Researcher: The target is a Fido domain-containing protein from the Terrabacteria group.

Target sequence: MSVRYLGLADYVAIAVEVTGLDAETVMRAPNLGLADSALHAPAGIFDETEFYPDFVDKAAVLVVRLAKNHPLPDGNKRAAWVALRLFVEINVGAWSRRRPLMMRSGLCSLSPQASGARPRWRNGFAIS

Starting binder: GLSREQILSTLRVGAILILLPADPDAEDDDEEQVEILEDLPPARVRALRRRLDRARDPRVRRKARRVFRRYERRQQ

The predicted pose of the binder on its target:
């Protein structure tokens, strides 16, 4: 069973969505290293033994560190939640075509009259 | 891949960990926590409320009730 992990690029994309800052501004955030550390924690091993062998424990350490260590100036709990959702989604096995669950219904039911500002994500919202 | 039970358990645990006041300096984050609840189906929010109502720490129970009350007002 091989777990797929989030990288810093994934987190920056999440942070852009959550904070509304552009990617260069997020990349320059002084505490971004705390996010990088949090993203590596679930894969942590010592002496060939995983610190977090169960997937739930991996998700727990990811979420707690992203939410509590304040890598962003604001929106850290929201970013941690979105990161958790993505971490689960890339490990479900239903990602063979890169179709996140939150996008499966947005193409048909919300034709253009809903405004051109409609985000690509149904939940989590583009405004964040 | 993950089973459906693992997925649901993981999302539930993650939501609990984010919502619980593990650090006192997060006391003014109620609005962000309401936004997380709004991202969940209502049935799951009800399940989280029931679980957090049984938290051992009365401060956790008080915070949870405050956040859920705000969430419910925004749904009405």
């Amino acid at each position: 069973m091989s777990v797929r992990y989030l990288g810093l690029a994934d987190y920056v994309a999440i942070a852009v969505e959550v904070t509304g800052l552009d990617a260069e501004t997020v990349m320059r955030a002084p505490n971004l290293g705390l996010a990088d550390s949090a993203l590596h924690a679930p894969a942590g091993i010592f002496d060939e033994t995983e610190f977090y062998p169960d997937f739930v424990d991996k998700a727990a350490v990811l979420v707690v560190r992203l939410a509590k260590n304040h890598p962003l100036p604001d929106g850290n709990k929201r970013a941690a939640w979105v990161a958790l959702r993505l971490f689960v989604e890339i490990n479900v096995g239903a990602w063979s075509r890169r179709r996140p669950l939150m996008m499966r219904s947005g193409l048909c039911s919300l034709s253009p009259q809903a405004s051109g500002a409609r985000p690509r994500w149904r939940n989590g919202f583009a405004i964040s | 891949g993950l089973s459906r039970e693992q997925i649901l358990s993981t999302l539930r645990v993650g939501a609990i960990l984010i919502l619980l006041p593990a650090d006192p300096d997060a006391e003014d984050d109620d609005e962000e926590q309401v936004e997380i609840l709004e991202d969940l189906p209502p049935a799951r929010v009800r399940a989280l409320r029931r679980r957090l109502d049984r938290a051992r720490d009365p401060r956790v129970r008080r915070k949870a009730r405050r956040v859920f009350r705000r969430y419910e007002r925004r749904q009405q």

Modeller: All structures and binding outcomes here are computed predictions, with no experiment behind them.

Researcher: Binder L2 touches target F55, V88 and N91, binder L11 touches target L84, and binder E32 hydrogen-bonds to the target's N76 and R78 backbone. Does L2H+L11V+E32F disrupt association?

Modeller: Yes, predicted association is disrupted, and no reliable pose emerges. Poorer nonpolar packing or lost hydrogen bonds could be responsible, but the three effects cannot be separated.

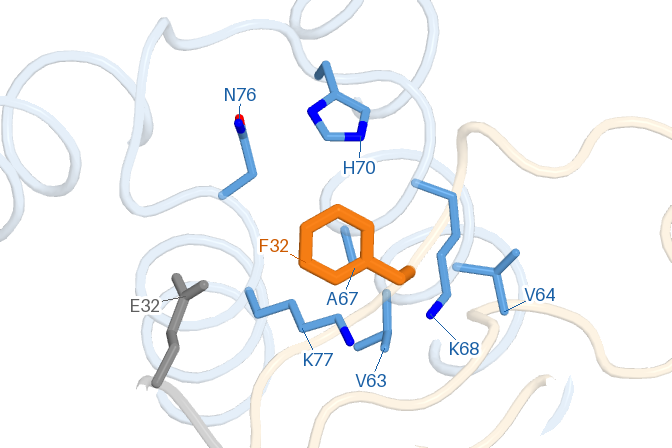
E32F overlaid on the parent's pose near target K68, N76 and K77, with the old side chain gray, the new one orange and target residues blue. In every panel, a dashed line is a polar contact in that particular model; some don't hold up in repeat predictions, and the text doesn't count them.

Researcher: Binder A15, in helix 1, rests against target W81. Would A15R outcompete the parent?

Modeller: No, it is expected to lose, and its placement is uncertain. A long, charged arginine probably fits badly where a methyl group meets the tryptophan.

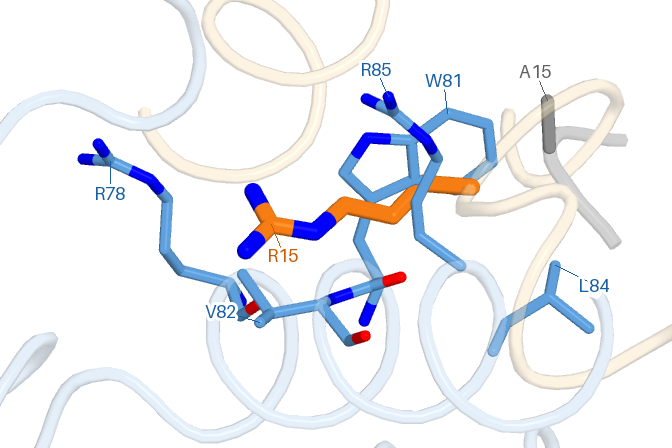
A15R overlaid on the parent's pose, near target R78, W81 and R85.

Researcher: Binder T10 contacts target F55 and V88, binder L11 contacts target L84, and binder D25 has no steady partner. Does T10I+L11Y+D25S leave binding intact?

Modeller: Yes, predicted binding is essentially untouched, so the parent stays. In a shifted pose, both I10 and Y11 reach target W95, while S25 remains free. The binder's L2 loses its backbone hydrogen bond to target N91, so gains and losses may cancel.

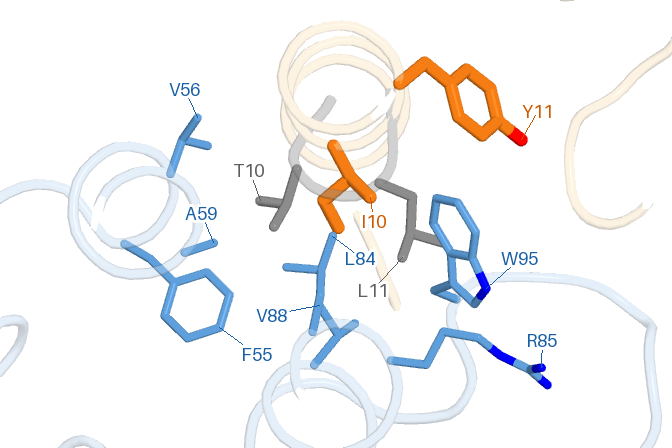
T10I+L11Y near target F55, L84, V88 and W95.

Researcher: Binder D39, in helix 2, hydrogen-bonds to target W81 and forms a salt bridge with target R85. Does D39N reduce the binder's hold?

Modeller: Yes, the modelled hold is reduced, with no dependable pose. Asparagine is similar in size but neutral, which suggests that the charge facing target R85 matters in this parent.

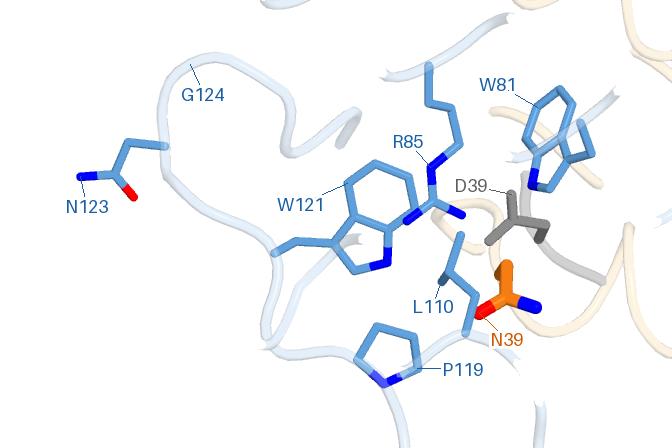
D39N near target W81 and R85.

Researcher: Binder L20, in helix 1, makes a backbone hydrogen bond to target K68. Is L20M bad news for binding?

Modeller: No, the prediction is neither good nor bad, and it is not kept. The pose shifts but the bond survives, presumably because it does not depend on the leucine side chain.

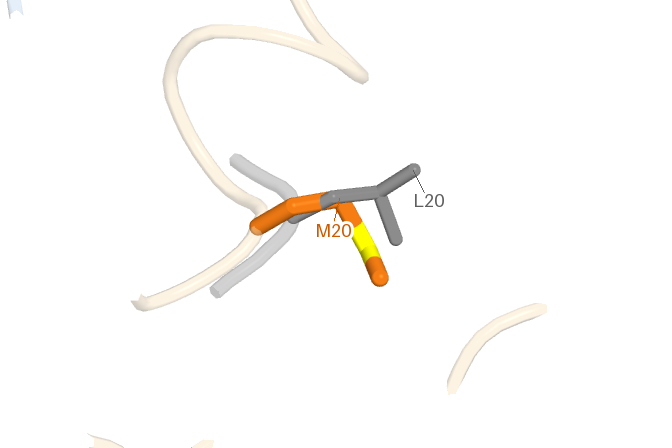
L20M, with no target residue close enough to draw.

Researcher: Besides those hydrogen bonds from binder L20 and E32, the parent pairs its E35 with target R78. With L20S+E32A+E35L, would it hold more firmly?

Modeller: No, less firmly in the prediction, and without a clear pose. Removing two acidic side chains beside target K77 and R78 may weaken electrostatic attraction, though S20 could also contribute.

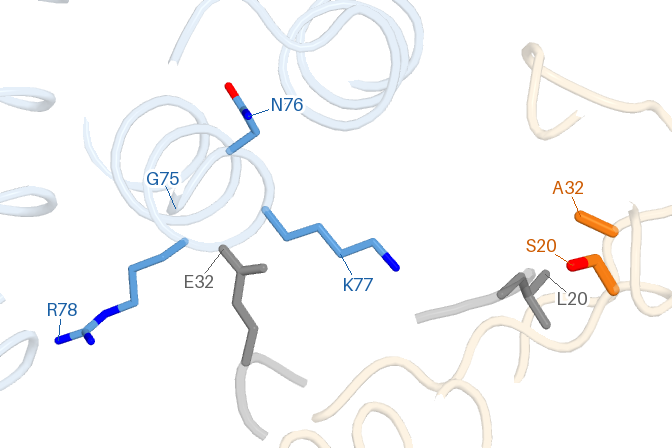
E32A+L20S overlaid on the parent's pose, with target G75, N76, K77 and R78.

Researcher: Binder E32 also lies against target G75 and K77, and its helix 2 neighbour Q33 grazes that lysine. Does L20A+E32L+Q33M disrupt association?

Modeller: No, predicted association is unaffected, and the parent stays. The pose shifts, binder A20 keeps the backbone bond to target K68, and M33 has no lasting contact. Binder L32 lies along target K77 and R78, where packing may offset the lost hydrogen bonds.

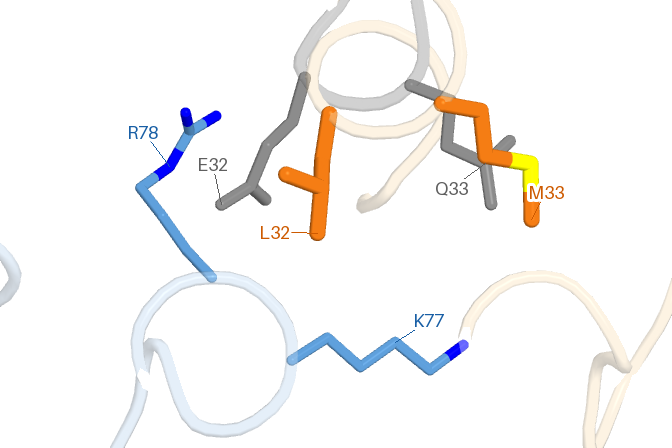
E32L+Q33M near target K77 and R78, with the parent overlaid on the new pose.

Researcher: Would E32D, shortening the side chain that bonds to the target's N76 and R78 backbone, outcompete the parent?

Modeller: Plausibly not; they look evenly matched in the prediction, so E32 stays. In a shifted pose, binder D32 touches target K77 and R78 but sits near the like-charged target D74. The glutamate's hydrogen bonds again seem dispensable.

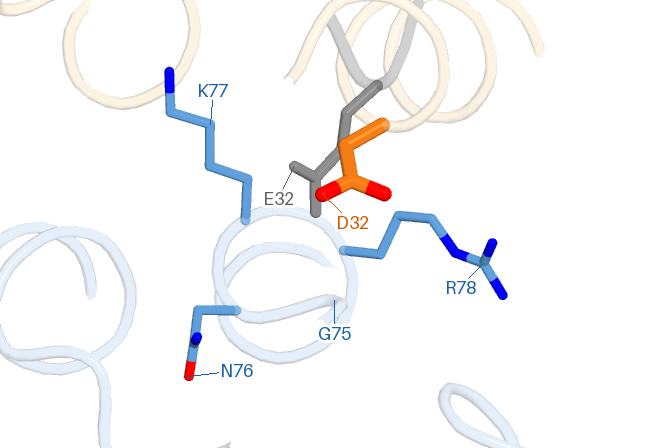
E32D near target G75, N76, K77 and R78.

Researcher: Binder V13 touches target V56, while binder E32 and D39 make their polar contacts from helix 2. Does V13L+E32T+D39H leave binding intact?

Modeller: No, it impairs predicted binding, leaving no trustworthy pose. Losing the D39 charge is a plausible cause, given D39N, but the other substitutions may share the blame.

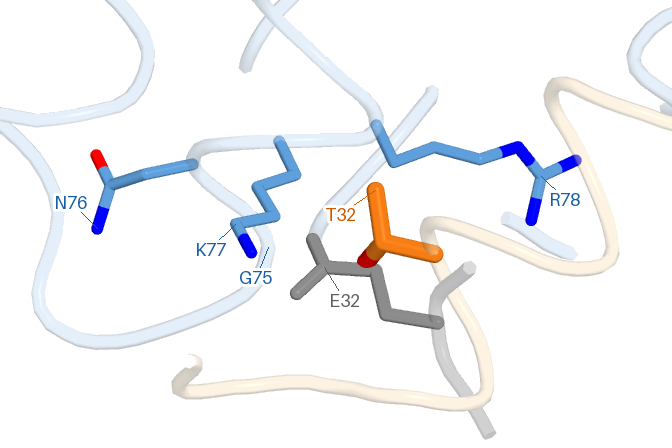
E32T overlaid on the parent's pose, near target N76, K77 and R78.

Researcher: Binder D39 and the loop residue L40 both lean on target W81, and binder L20 bonds to target K68. Does L20E+D39Q+L40V reduce the hold?

Modeller: Yes, the computed hold is reduced, and the new contacts are uncertain. Glutamine cannot form the salt bridge to target R85, which may matter, as may valine's shorter reach toward the tryptophan.

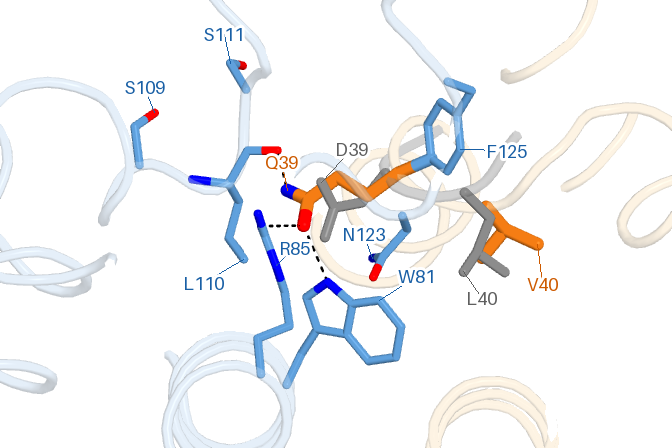
D39Q+L40V near target W81, R85 and F125.

Researcher: Binder Q33 only brushes target K77. Is Q33A bad news for binding?

Modeller: No, it is predicted to be neither good nor bad, and is not adopted. The binder sits differently, with no steady contact from A33. The glutamine probably contributes little.

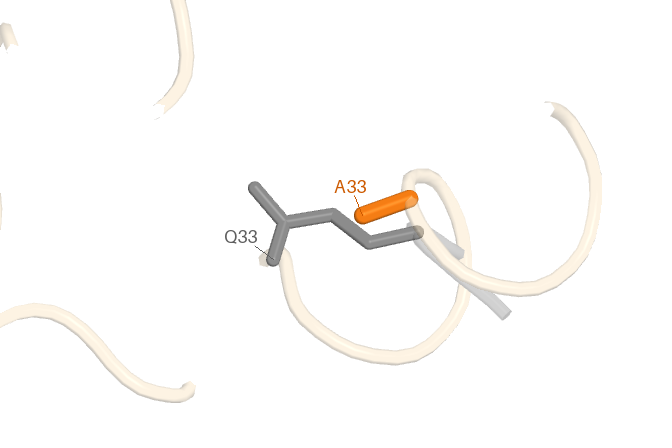
Q33A with the parent overlaid on the new pose and no target residue near enough to draw.

Researcher: Binder L2, in the N-terminal loop, nestles against target F55, V88 and N91, bonding backbone to backbone with the last. With L2F, would the binder hold more firmly?

Modeller: No, it is expected to hold less firmly, with no convincing pose. Both residues are hydrophobic, so the ring's size or shape is the likelier problem.

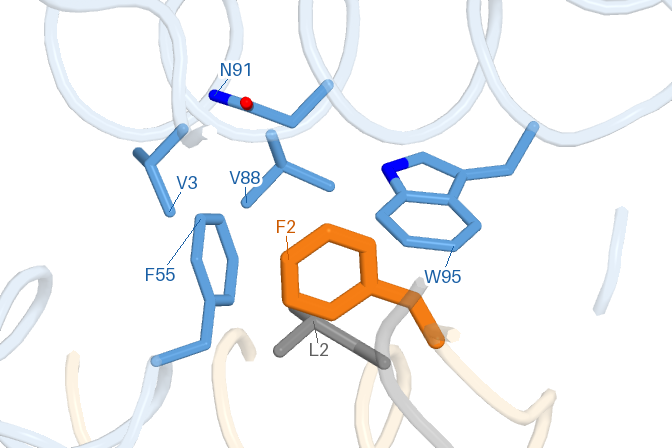
L2F near target F55, V88 and N91.

Researcher: Binder I7, in helix 1, contacts target V88 and V92. Does I7A disrupt association?

Modeller: No, predicted association is greatly promoted, and this variant becomes the parent. Alanine only skims those valines, but the pose shifts: binder L2 gains target V92, and binder L11 gains target R85 and V88. A smaller side chain may let the helix seat better. That apparently outweighs losing binder L20's bond to target K68 and the contacts of binder D29 and E32 with target K77.

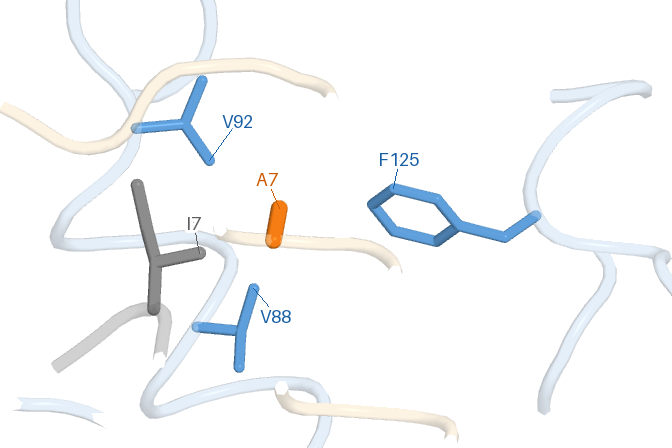
I7A near target V88, V92 and F125, with the previous binder overlaid on the new pose.

Researcher: In this parent, binder G1 grazes target N91 and G93, binder L20 has no steady partner, and binder P21 touches target K68. Would G1P+L20I+P21Y outcompete it?

Modeller: Yes, the prediction is that it would, making it the new parent. Binder P1 rests on target M1 and G93, binder Y21 spans target V64 and K68, and I20 stays free. Added packing at both ends of helix 1 may explain the gain, though no substitution is isolated.

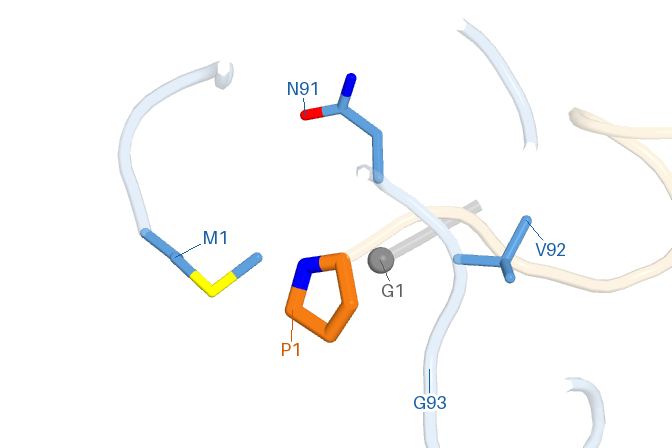
G1P near target M1, N91, V92 and G93.

Researcher: Binder A7 now touches target W95, binder Y21 covers target V64 and K68, and binder D29 pairs with target R118. Does A7M+Y21M+D29Y leave binding intact?

Modeller: No, it severely impairs predicted binding, and no pose is reliable. Renewed bulk at position 7, loss of the aromatic ring at 21 and removal of a salt bridge could each contribute.

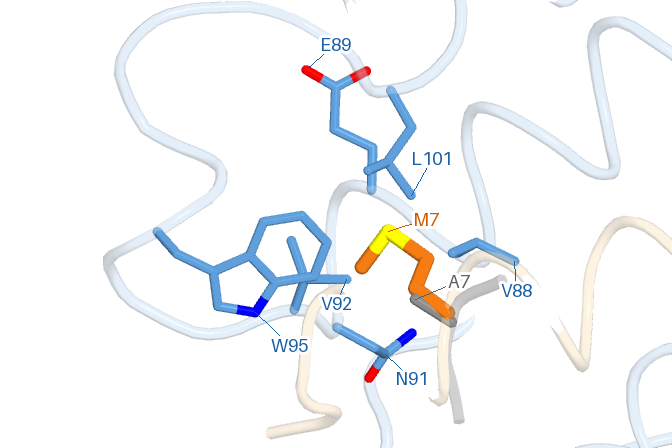
A7M overlaid on the parent's pose, near target V88, V92 and W95.

Researcher: Binder A7 meets target W95, binder A22 meets target K77, and binder E32 now pairs with target R118 and touches target W121. Does A7F+A22L+E32L reduce the hold?

Modeller: Yes, the modelled hold is greatly reduced. In a different pose, F7 contacts target F55, V56, W95 and M102; L22 contacts target A67 and K68; and L32 contacts target K77, R78 and W81. Larger residues may displace helix 1, and the new packing apparently cannot repay that or the lost salt bridge.

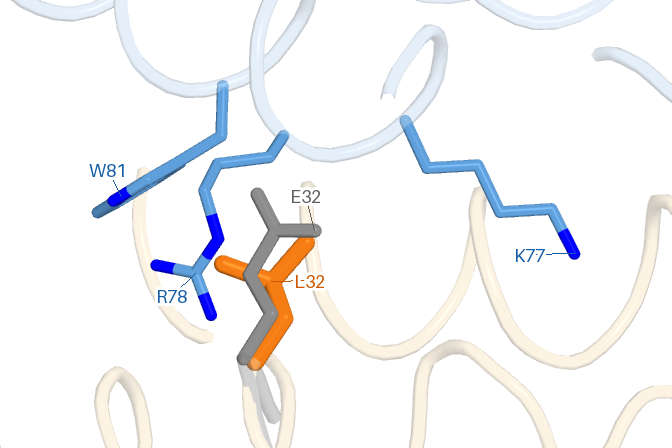
E32L near target K77, R78 and W81, with the parent overlaid on the new pose.

Researcher: Binder L2 sits against target F55, N91 and V92, binder R4 lies on target W95, and binder R51, in helix 3, pairs with target D57. Is L2F+R4W+R51V bad news for binding?

Modeller: Yes, very bad news in the prediction, with no settled pose. L2F alone harms the starting binder and may do so here, while valine cannot keep the salt bridge. The share due to R4W is unknown.

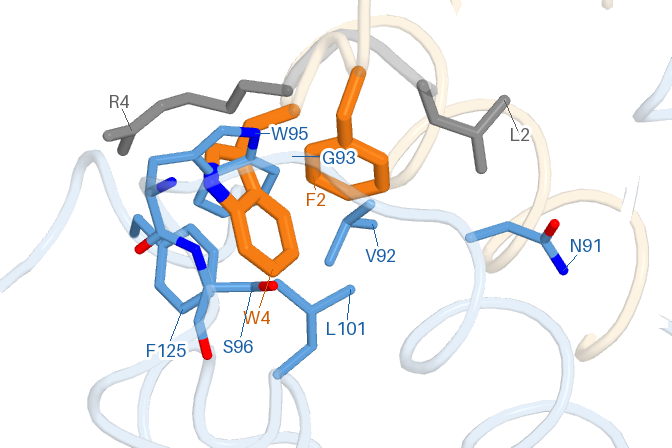
L2F+R4W overlaid on the parent's pose, near target N91, V92 and W95.

Researcher: Binder L19 and E32 both touch target W121, and binder A7 touches target W95. With A7F+L19Y+E32W, would the binder hold more firmly?

Modeller: No, far less firmly, as modelled. The pose shifts: F7 meets target V92, Y19 meets target V63, and W32 meets target W81 and R120. Binder positions 15, 19 and 32 all lose target W121, and the E32 salt bridge disappears. The three aromatics together may be too bulky for the parent's arrangement.

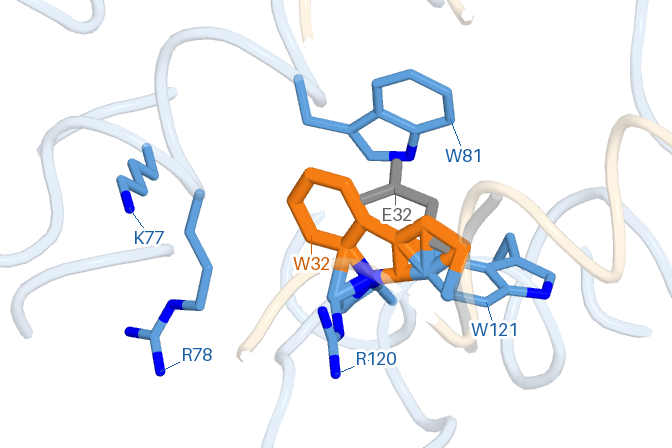
E32W near target W81, R120 and W121, with the parent overlaid on the new pose.

Researcher: Binder L2 contacts target F55 and V92 and hydrogen-bonds to the target's N91 backbone. Does L2R disrupt association?

Modeller: Yes, predicted association is severely disrupted. Arginine finds no steady partner, and as the pose shifts, binder P1 loses target M1 and G93 while binder L11 loses target R85. A charge probably suits this nonpolar patch poorly, loosening the binder's N-terminus.

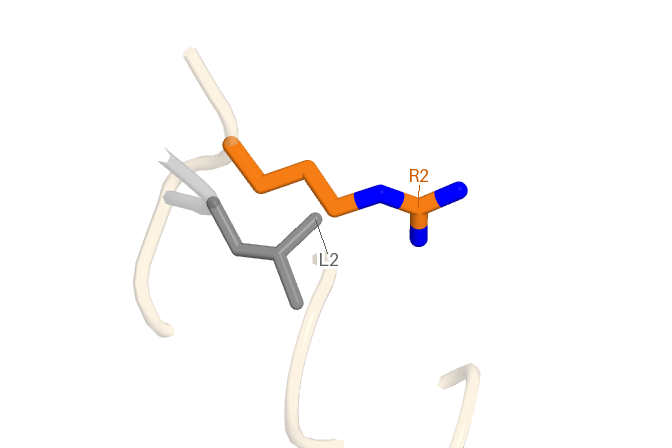
L2R with the parent overlaid on the new pose and no target residue near enough to draw.

Researcher: Which design comes out best overall?

Modeller: The one carrying G1P+I7A+L20I+P21Y, which has a confidently modelled interface and is predicted to bind far better than the start.

Final binder: PLSREQALSTLRVGAILILIYADPDAEDDDEEQVEILEDLPPARVRALRRRLDRARDPRVRRKARRVFRRYERRQQ

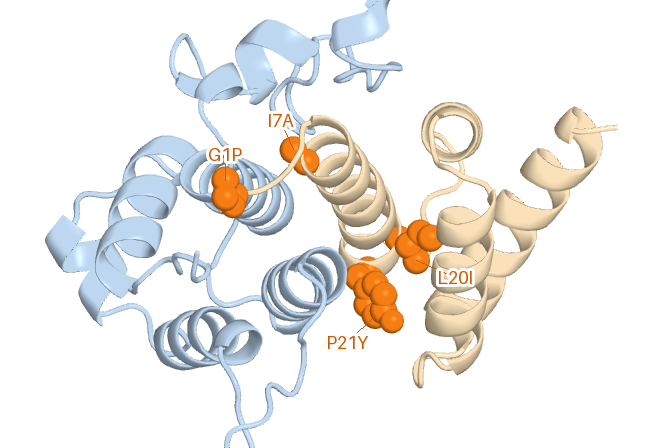
The final complex, with the target pale blue, the binder pale orange and side chains that differ from the start as orange spheres.

Researcher: What does this target want from a binder?

Modeller: The predictions favor a largely nonpolar helix 1, with binder T10, L11, V13, L17 and I18 covering a target surface that includes F55, V56, V63, W81, L84 and V88. The clearest preferences are leucine at binder position 2 and a small alanine at 7. P1 and Y21 extend the packing, though their benefit appears only jointly, alongside I20.

Around that core, binder A15, L19 and I36 contact target W121. Acidic binder D29 and E32 pair with target R118, and basic binder R44 and R51 pair with target D54 and D57, although the individual value of these salt bridges is unknown. Aspartate is favored at binder position 39 in the starting pose, while positions 20 and 33 tolerate some change.

The predictions argue against phenylalanine or arginine at binder position 2, arginine at 15 and, judging from I7A and the combined variants, bulk at 7. On this surface, a side chain that lets its neighbours seat well can be worth more than a larger one with extra contacts of its own.